# Editing a minibinder against a cytochrome c domain

The target was a cytochrome c domain-containing protein from Nitrosomonadales.

Target sequence: MNAALPAPSPESIAARKLDPEKIKHGAAVYGKNCASCHGPNGEAMTNWREQGADGRYPPPPLDGSAHAWHHSTATLERMIREGSPDGGMPAWNGKLSDQEIGDVIVWIKTLWPDEIYDIWYKEIEGKQK

Starting binder: QNKKHLSRSRLRRVLLEDIEFYRELLEQHDENGYSKQGMSYEEVKEHLETMKRIYRKYFKEDV

Predicted starting complex, target first:
């Protein structure tokens, strides 16, 4: 049913050519600001697809098991800056710097399995830029 | 440990679950006019079509 997606190896992450200092900083920013809602490893709660009693959806997973990887880097930045229209995801503009937001996204990308990352790179990021 | 790969069947299931979720969201937008996952109605439509295109590319089937 909901076995965790396979985590990429350190070799796979290195092959993505993501800046190690941004990964390190992004992890720290994520732990401080994001993990309480999205889980320490981006896994969310198991019932995230179900609306709560207040009509809002819980925070989605960021680990490639759901739709976070359907967004380009630019779209992820906008979503973090602006938050969600229903207020479930707060707007982070003015609370996190542009660098902090960018670095969190770099760290989130390290959560995605190789197969998901490759599709994202070719079909999502590659087509938006 | 070095053989941690996402199987083809698991990838198919990830894509299908996301497509189904997008379809559910579009039904809800008809009543409220905006998405509940940080995406507008138009953004959900675009992502659904993108995921269907990716699915067809990788699995050679329409959904």
């Amino acid at each position: 049913m909901n076995a965790a997606l396979p985590a990429p190896s350190p070799e796979s992450i290195a092959a993505r050519k993501l800046d190690p200092e941004k990964i390190k900083h992004g992890a720290a920013v994520y732990g401080k600001n994001c993990a309480s809602c999205h889980g320490p490893n981006g896994e969310a709660m198991t019932n995230w697809r179900e609306q709560g009693a207040d009509g809002r959806y819980p925070p989605p997973p960021l680990d490639g098991s759901a739709h976070a990887w359907h967004h380009s880097t630019a779209t992820l930045e906008r979503m973090i800056r602006e938050g969600s229209p229903d207020g479930g995801m707060p707007a982070w503009n003015g609370k996190l710097s542009d660098q902090e937001i960018g670095d969190v996204i770099v760290w989130i990308k390290t959560l995605w399995p190789d197969e998901i990352y490759d599709i994202w790179y070719k079909e999502i990021e590659g087509k938006q830029k | 440990q070095n053989k941690k790969h996402l199987s083809r069947s698991r990838l198919r299931r990830v894509l299908l679950e996301d497509i189904e979720f997008y379809r559910e969201l579009l039904e809800q937008h008809d009543e409220n006019g905006y998405s509940k996952q940080g995406m507008s109605y138009e953004e959900v439509k675009e992502h659904l079509e993108t995921m269907k295109r990716i699915y067809r590319k990788y699995f050679k089937e329409d959904v």

All structures and binding changes here were computed predictions, with nothing measured.

## Round 1: F21Y+S40P+H47F

The predicted binding change for F21Y+S40P+H47F was a decrease. Binder F21 had rested against target W48, R49 and Y57, whereas tyrosine met only target H67. Phenylalanine at 47 packed on target H70 and H71 but could not keep histidine's hydrogen bond to H71, a plausible cost. Position 40 stayed off the interface. The starting binder remained the parent sequence.

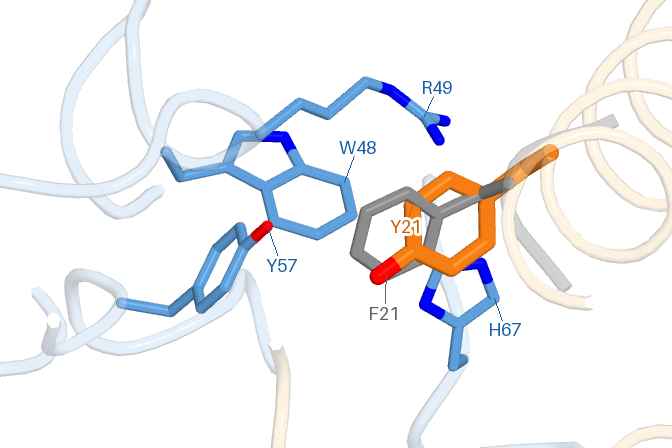
F21Y near target W48, R49, Y57 and H67, with the old side chain gray, the new one orange and target residues blue. The close-ups each come from a single predicted structure, whose polar contacts are dashed; the discussion ignores those that don't recur across predictions.

## Round 2: H5Q+R10E+L25R

In summary, H5Q+R10E+L25R was a predicted setback. The binder lost H5's hydrogen bond to target E115 and R10's to the target's A3 backbone. Its new R25 hydrogen-bonded to target Y57, apparently too little compensation, and the edits were dropped.

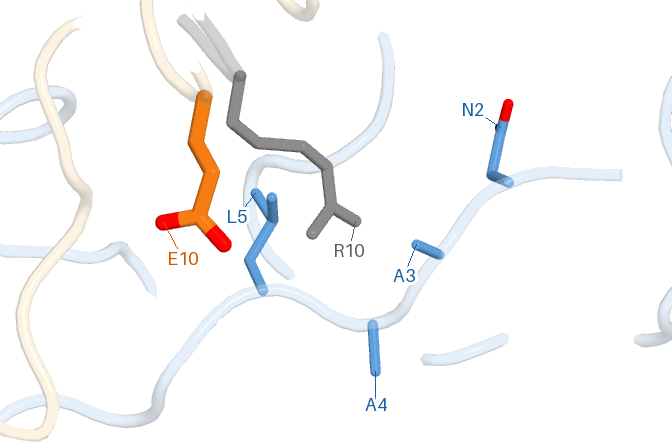
R10E beside target N2, A3, A4 and L5.

## Round 3: V14L+D18N+K36P

Introduced into the binder, V14L+D18N+K36P improved predicted affinity. In the first helix, V14 had only grazed the target, while the longer leucine packed against target S65 and I116. Binder N18 gave up aspartate's salt bridge to target R49 but kept the hydrogen bond to H70 and added one to the S65 backbone, which an amide can do as a donor. Proline at 36 lay on target Y57, as lysine had. Together they formed the new parent sequence.

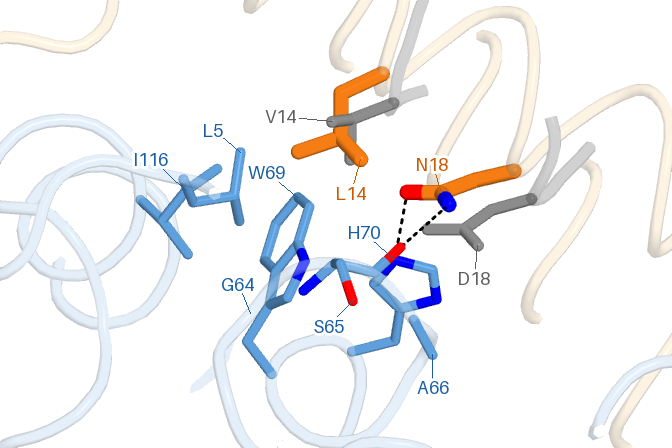
D18N and V14L among target S65, A66, W69, H70 and I116.

## Round 4: L6I+H29F+E43D

L6I+H29F+E43D left the binder's modelled hold looser. Binder L6 had nestled among target P6, P113, E115 and I116; isoleucine kept only P6 and E115 and lost the backbone hydrogen bond to E115. Aspartate at 43, probably too short, lost the salt bridge to target R78. Position 29 made no steady contact either way. Nothing was kept.

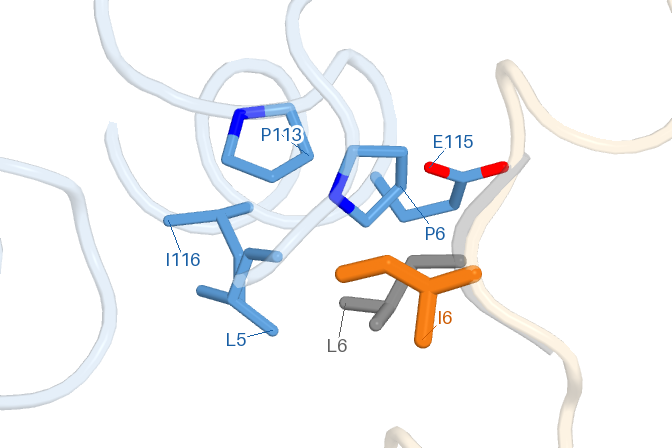
L6I with target P6, P113, E115 and I116.

## Round 5: K4N+L14A+L15F

Think of K4N+L14A+L15F as neutral for predicted binding. Alanine at 14 gave up leucine's packing, but phenylalanine at 15 extended from target W69 to I119, and asparagine at 4 hydrogen-bonded to the target's A7 backbone. Gains and losses may have cancelled, and the parent sequence stood.

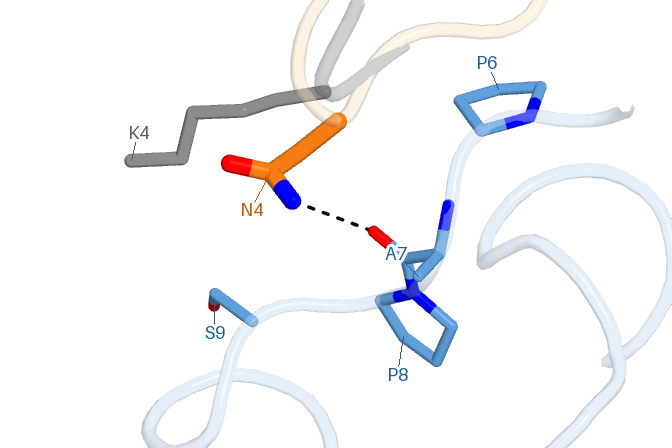
K4N alongside target P6, A7, P8 and S9.

## Round 6: L11I+N18L+I54E

For L11I+N18L+I54E, predicted binding fell sharply. No reliable complex emerged, so only the old contacts offered clues. Leucine could not replace binder N18's side-chain hydrogen bonds, and glutamate put a negative charge where binder I54 had touched target I119 and the acidic E123. Binder L11 had also leaned on I119. The set was discarded.

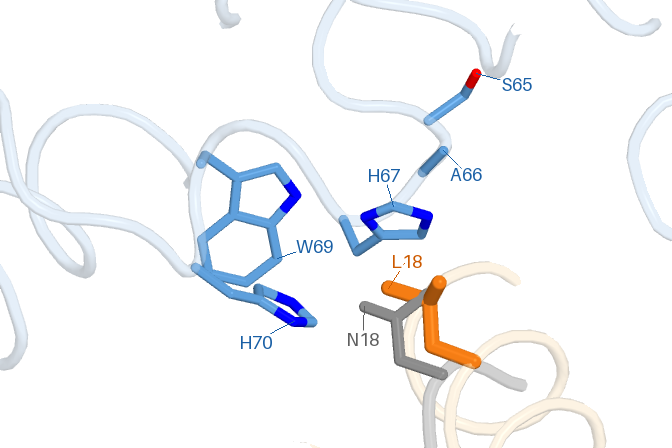
N18L and target S65, A66, H67, W69 and H70.

## Round 7: F21Y+L25Y+Q28K

F21Y+L25Y+Q28K amounted to a neutral change in predicted binding and was not adopted. Binder Y21 traded target W48 for H67 while keeping R49. Positions 25 and 28, previously against or near target Y57, made no steady contact. This hinted that F21Y was not the main problem in round 1.

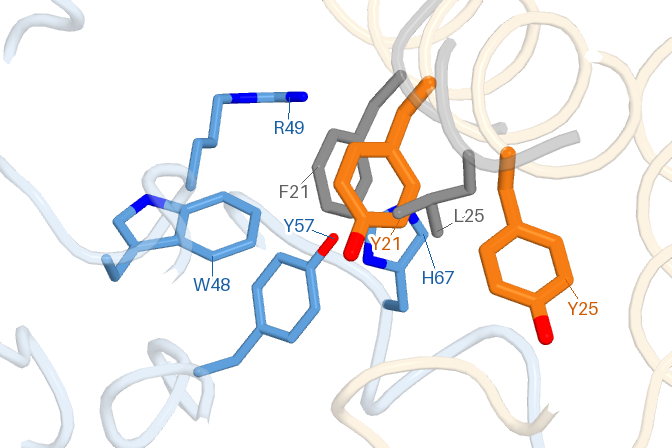
F21Y and L25Y near target W48, R49, Y57 and H67.

## Round 8: K4M+S9A+Q37F

With K4M+S9A+Q37F, the binder's predicted affinity improved. In the central loop, Q37 had touched target P60 and H67 and hydrogen-bonded to the P58 backbone. Phenylalanine lost that bond but packed against all three, plus target W48 and Y57. Such a cluster of rings suits an aromatic side chain, making Q37F the likeliest contributor. Binder M4 also settled on target P6, while position 9 made no steady contact. All three entered the parent sequence.

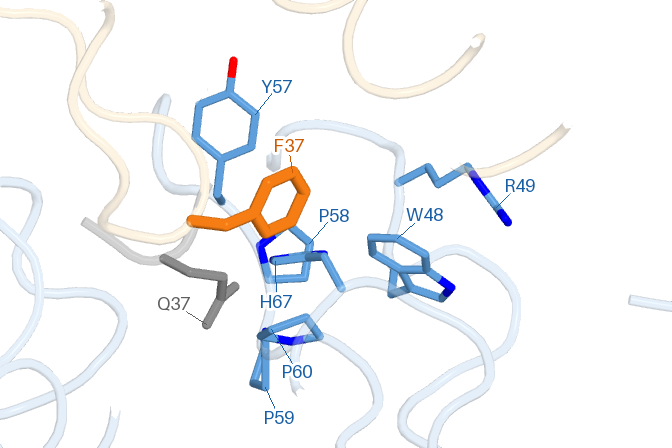
Q37F amid target W48, Y57, P58, P60 and H67.

## Round 9: M4I+L14T+E43P

M4I+L14T+E43P loosened the modelled grip greatly and was rejected. Isoleucine at 4 left target P6, threonine at 14 kept target I116 but not S65, and proline at 43 removed the salt bridge to target R78. Proline may also have strained the second helix. The binder shifted, and its H5 and L6 lost their hydrogen bonds to target E115.

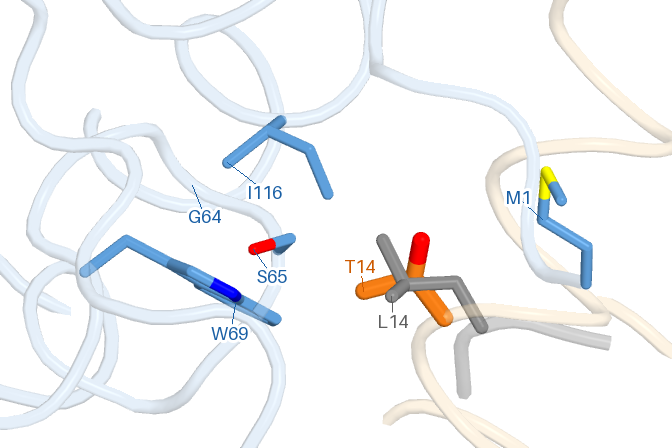
L14T near target G64, S65, W69 and I116.

## Round 10: L11M+L15H+M51I

Consider L11M+L15H+M51I a downgrade to predicted binding. Binder positions 15 and 51 still touched target W69, and methionine at 11 added target E115 to I119, so the direct contacts explained little. Elsewhere, binder N18 lost its hydrogen bond to target H70, and binder L14 left target I116. The parent sequence stayed.

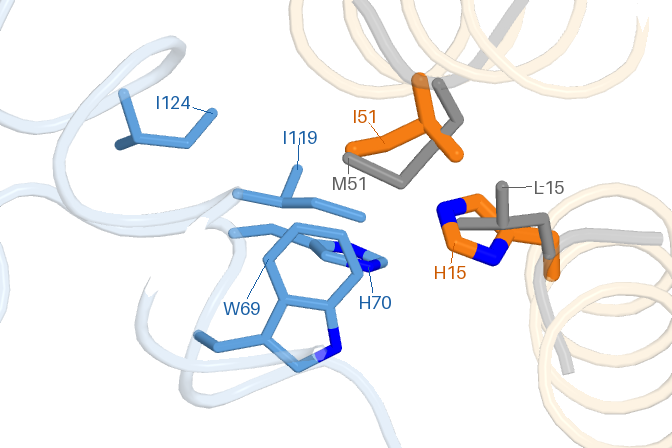
M51I and L15H around target W69, H70, I119 and I124.

## Round 11: L11H+F37L+R53E

Predicted binding decreased with L11H+F37L+R53E, which was set aside. Leucine at 37 kept target Y57 and H67 but lost W48, P58 and P60, suggesting that the broad ring mattered. Histidine at 11 moved from target I119 to I116. Reversing the charge at 53 removed a salt bridge to target E123, along with an unfavorable approach to target K127.

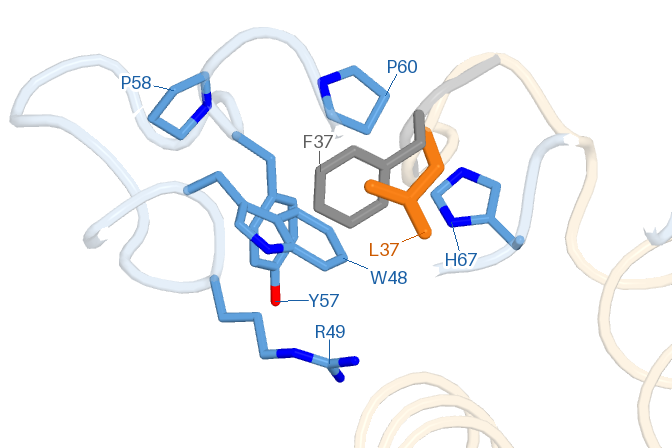
F37L among target W48, Y57, P58, P60 and H67.

## Round 12: M4L+N18H+I54L

The verdict on M4L+N18H+I54L was a large predicted setback. Histidine at 18 kept the hydrogen bond to target H70 and spread onto M1, A66 and W69, and leucine at 54 also reached target W69. However, binder positions 4 and 6 left target P6, and H5 and L6 lost their bonds to target E115. The new packing may have displaced this N-terminal loop. None was retained.

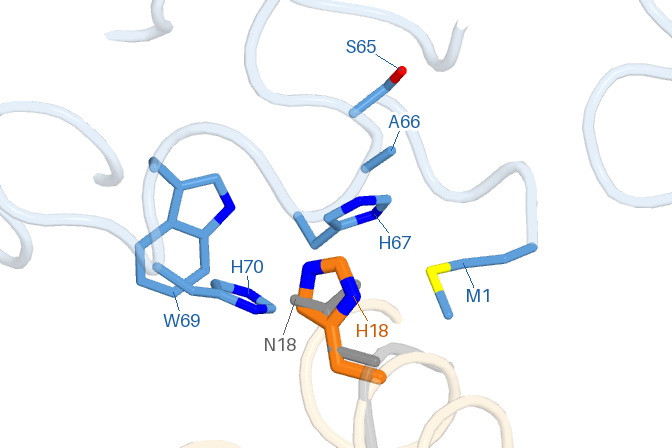
N18H with target M1, A66, W69 and H70.

## Round 13: R10Q+L11M+P36I

Once in the binder, R10Q+L11M+P36I conserved predicted affinity. Glutamine at 10 lost arginine's hydrogen bonds to the target's A3 and A4 backbone, while methionine at 11 spread from target I119 to E115 and I116. Isoleucine at 36 lay on target Y57 as proline had. The parent sequence was unchanged.

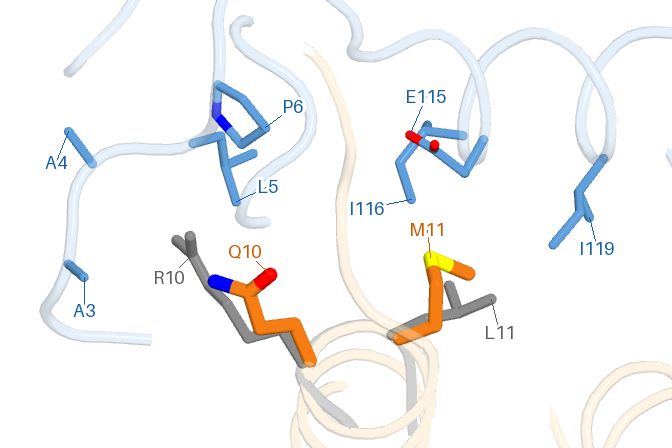
L11M and R10Q near target A3, A4, E115, I116 and I119.

## Round 14: L14A+L15V+Q28E

L14A+L15V+Q28E weakened the computed hold and was dropped. The smaller side chains at 14 and 15 lost target S65, I116 and W69, and glutamate at 28 lost a hydrogen bond to target Y57. Binder H5 and L6 again lost their bonds to target E115. L14A had been tolerated beside L15F in round 5, so shrinking both neighbors may have removed too much.

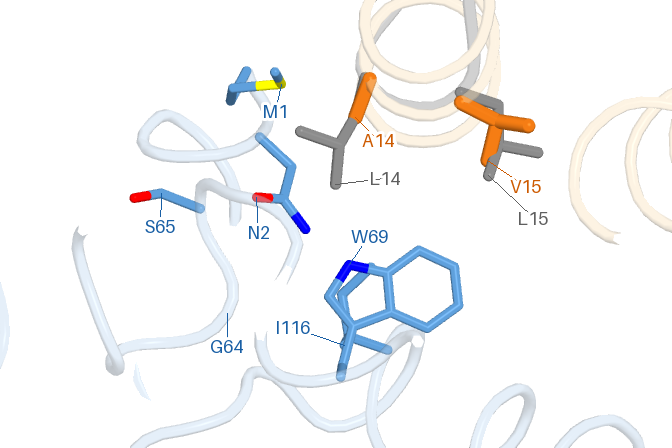
L14A and L15V facing target S65, W69 and I116.

## Round 15: R10H+E17D+F21A

R10H+E17D+F21A can be read as neutral for predicted binding. Histidine at 10 only brushed the target's N-terminus, alanine at 21 lost target W48 and H67, and position 17 stayed out of contact. Neither binder R10 nor F21 therefore seemed essential, though the parent sequence kept both.

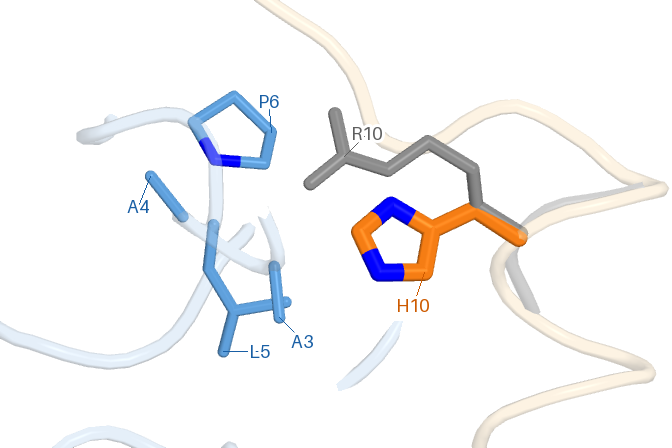
R10H beside target A3, A4, L5 and P6.

## Round 16: M4N+P36Y+H47Q

M4N+P36Y+H47Q brought no real change in predicted binding and was not carried forward. Glutamine at 47 preserved the hydrogen bond to target H71, unlike phenylalanine in round 1. Tyrosine at 36 kept target Y57 and bonded to H67, while binder F37 lost target W48 and H67. Asparagine at 4 swapped packing on target P6 for a bond to the A7 backbone.

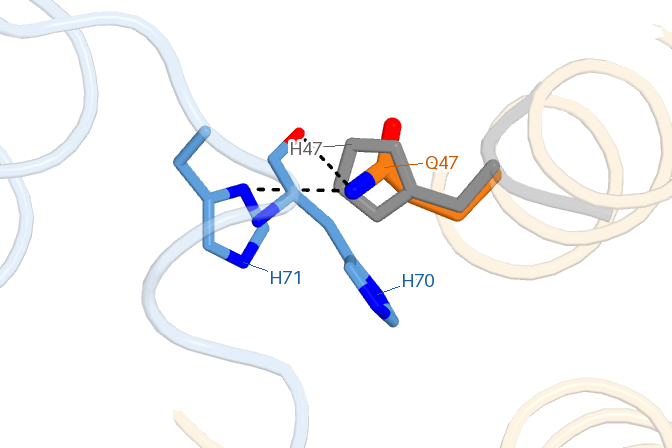
H47Q next to target H70 and H71.

## What the target wants

The best design came from round 8, carried V14L+D18N+K36P+K4M+S9A+Q37F, and was predicted to bind far better than the starting binder.

Final sequence: QNKMHLSRARLRRLLLENIEFYRELLEQHDENGYSPFGMSYEEVKEHLETMKRIYRKYFKEDV

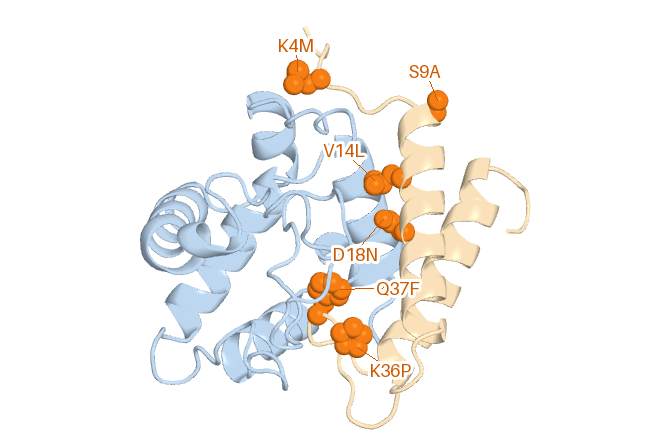
The final complex, with the target pale blue, the binder pale orange and side chains that differ from the start as orange spheres.

Since edits came in groups, each position's role is an inference. The predictions favor an aromatic ring at binder position 37, against target W48, Y57, P58, P60 and H67. They also favor sizeable nonpolar side chains at binder 11, 14, 15, 51 and 54, covering target W69, I116 and I119.

Target H70 and H71 appear to want polar partners: asparagine at binder 18, the unedited tyrosine at 22, and histidine or glutamine at 47. At the edges, the predictions favor keeping binder H5 and L6 on target E115, binder E43 paired with target R78, and basic residues facing target E123. Binder positions 10, 21 and 36 look more forgiving.

They argue against shrinking 14 and 15 together, shortening or removing the acid at 43, and placing leucine or histidine at 18, although both of those came with an edit at 54. Extra contacts appeared to be a poor trade when the binder's N-terminal loop lost its hydrogen bonds to target E115.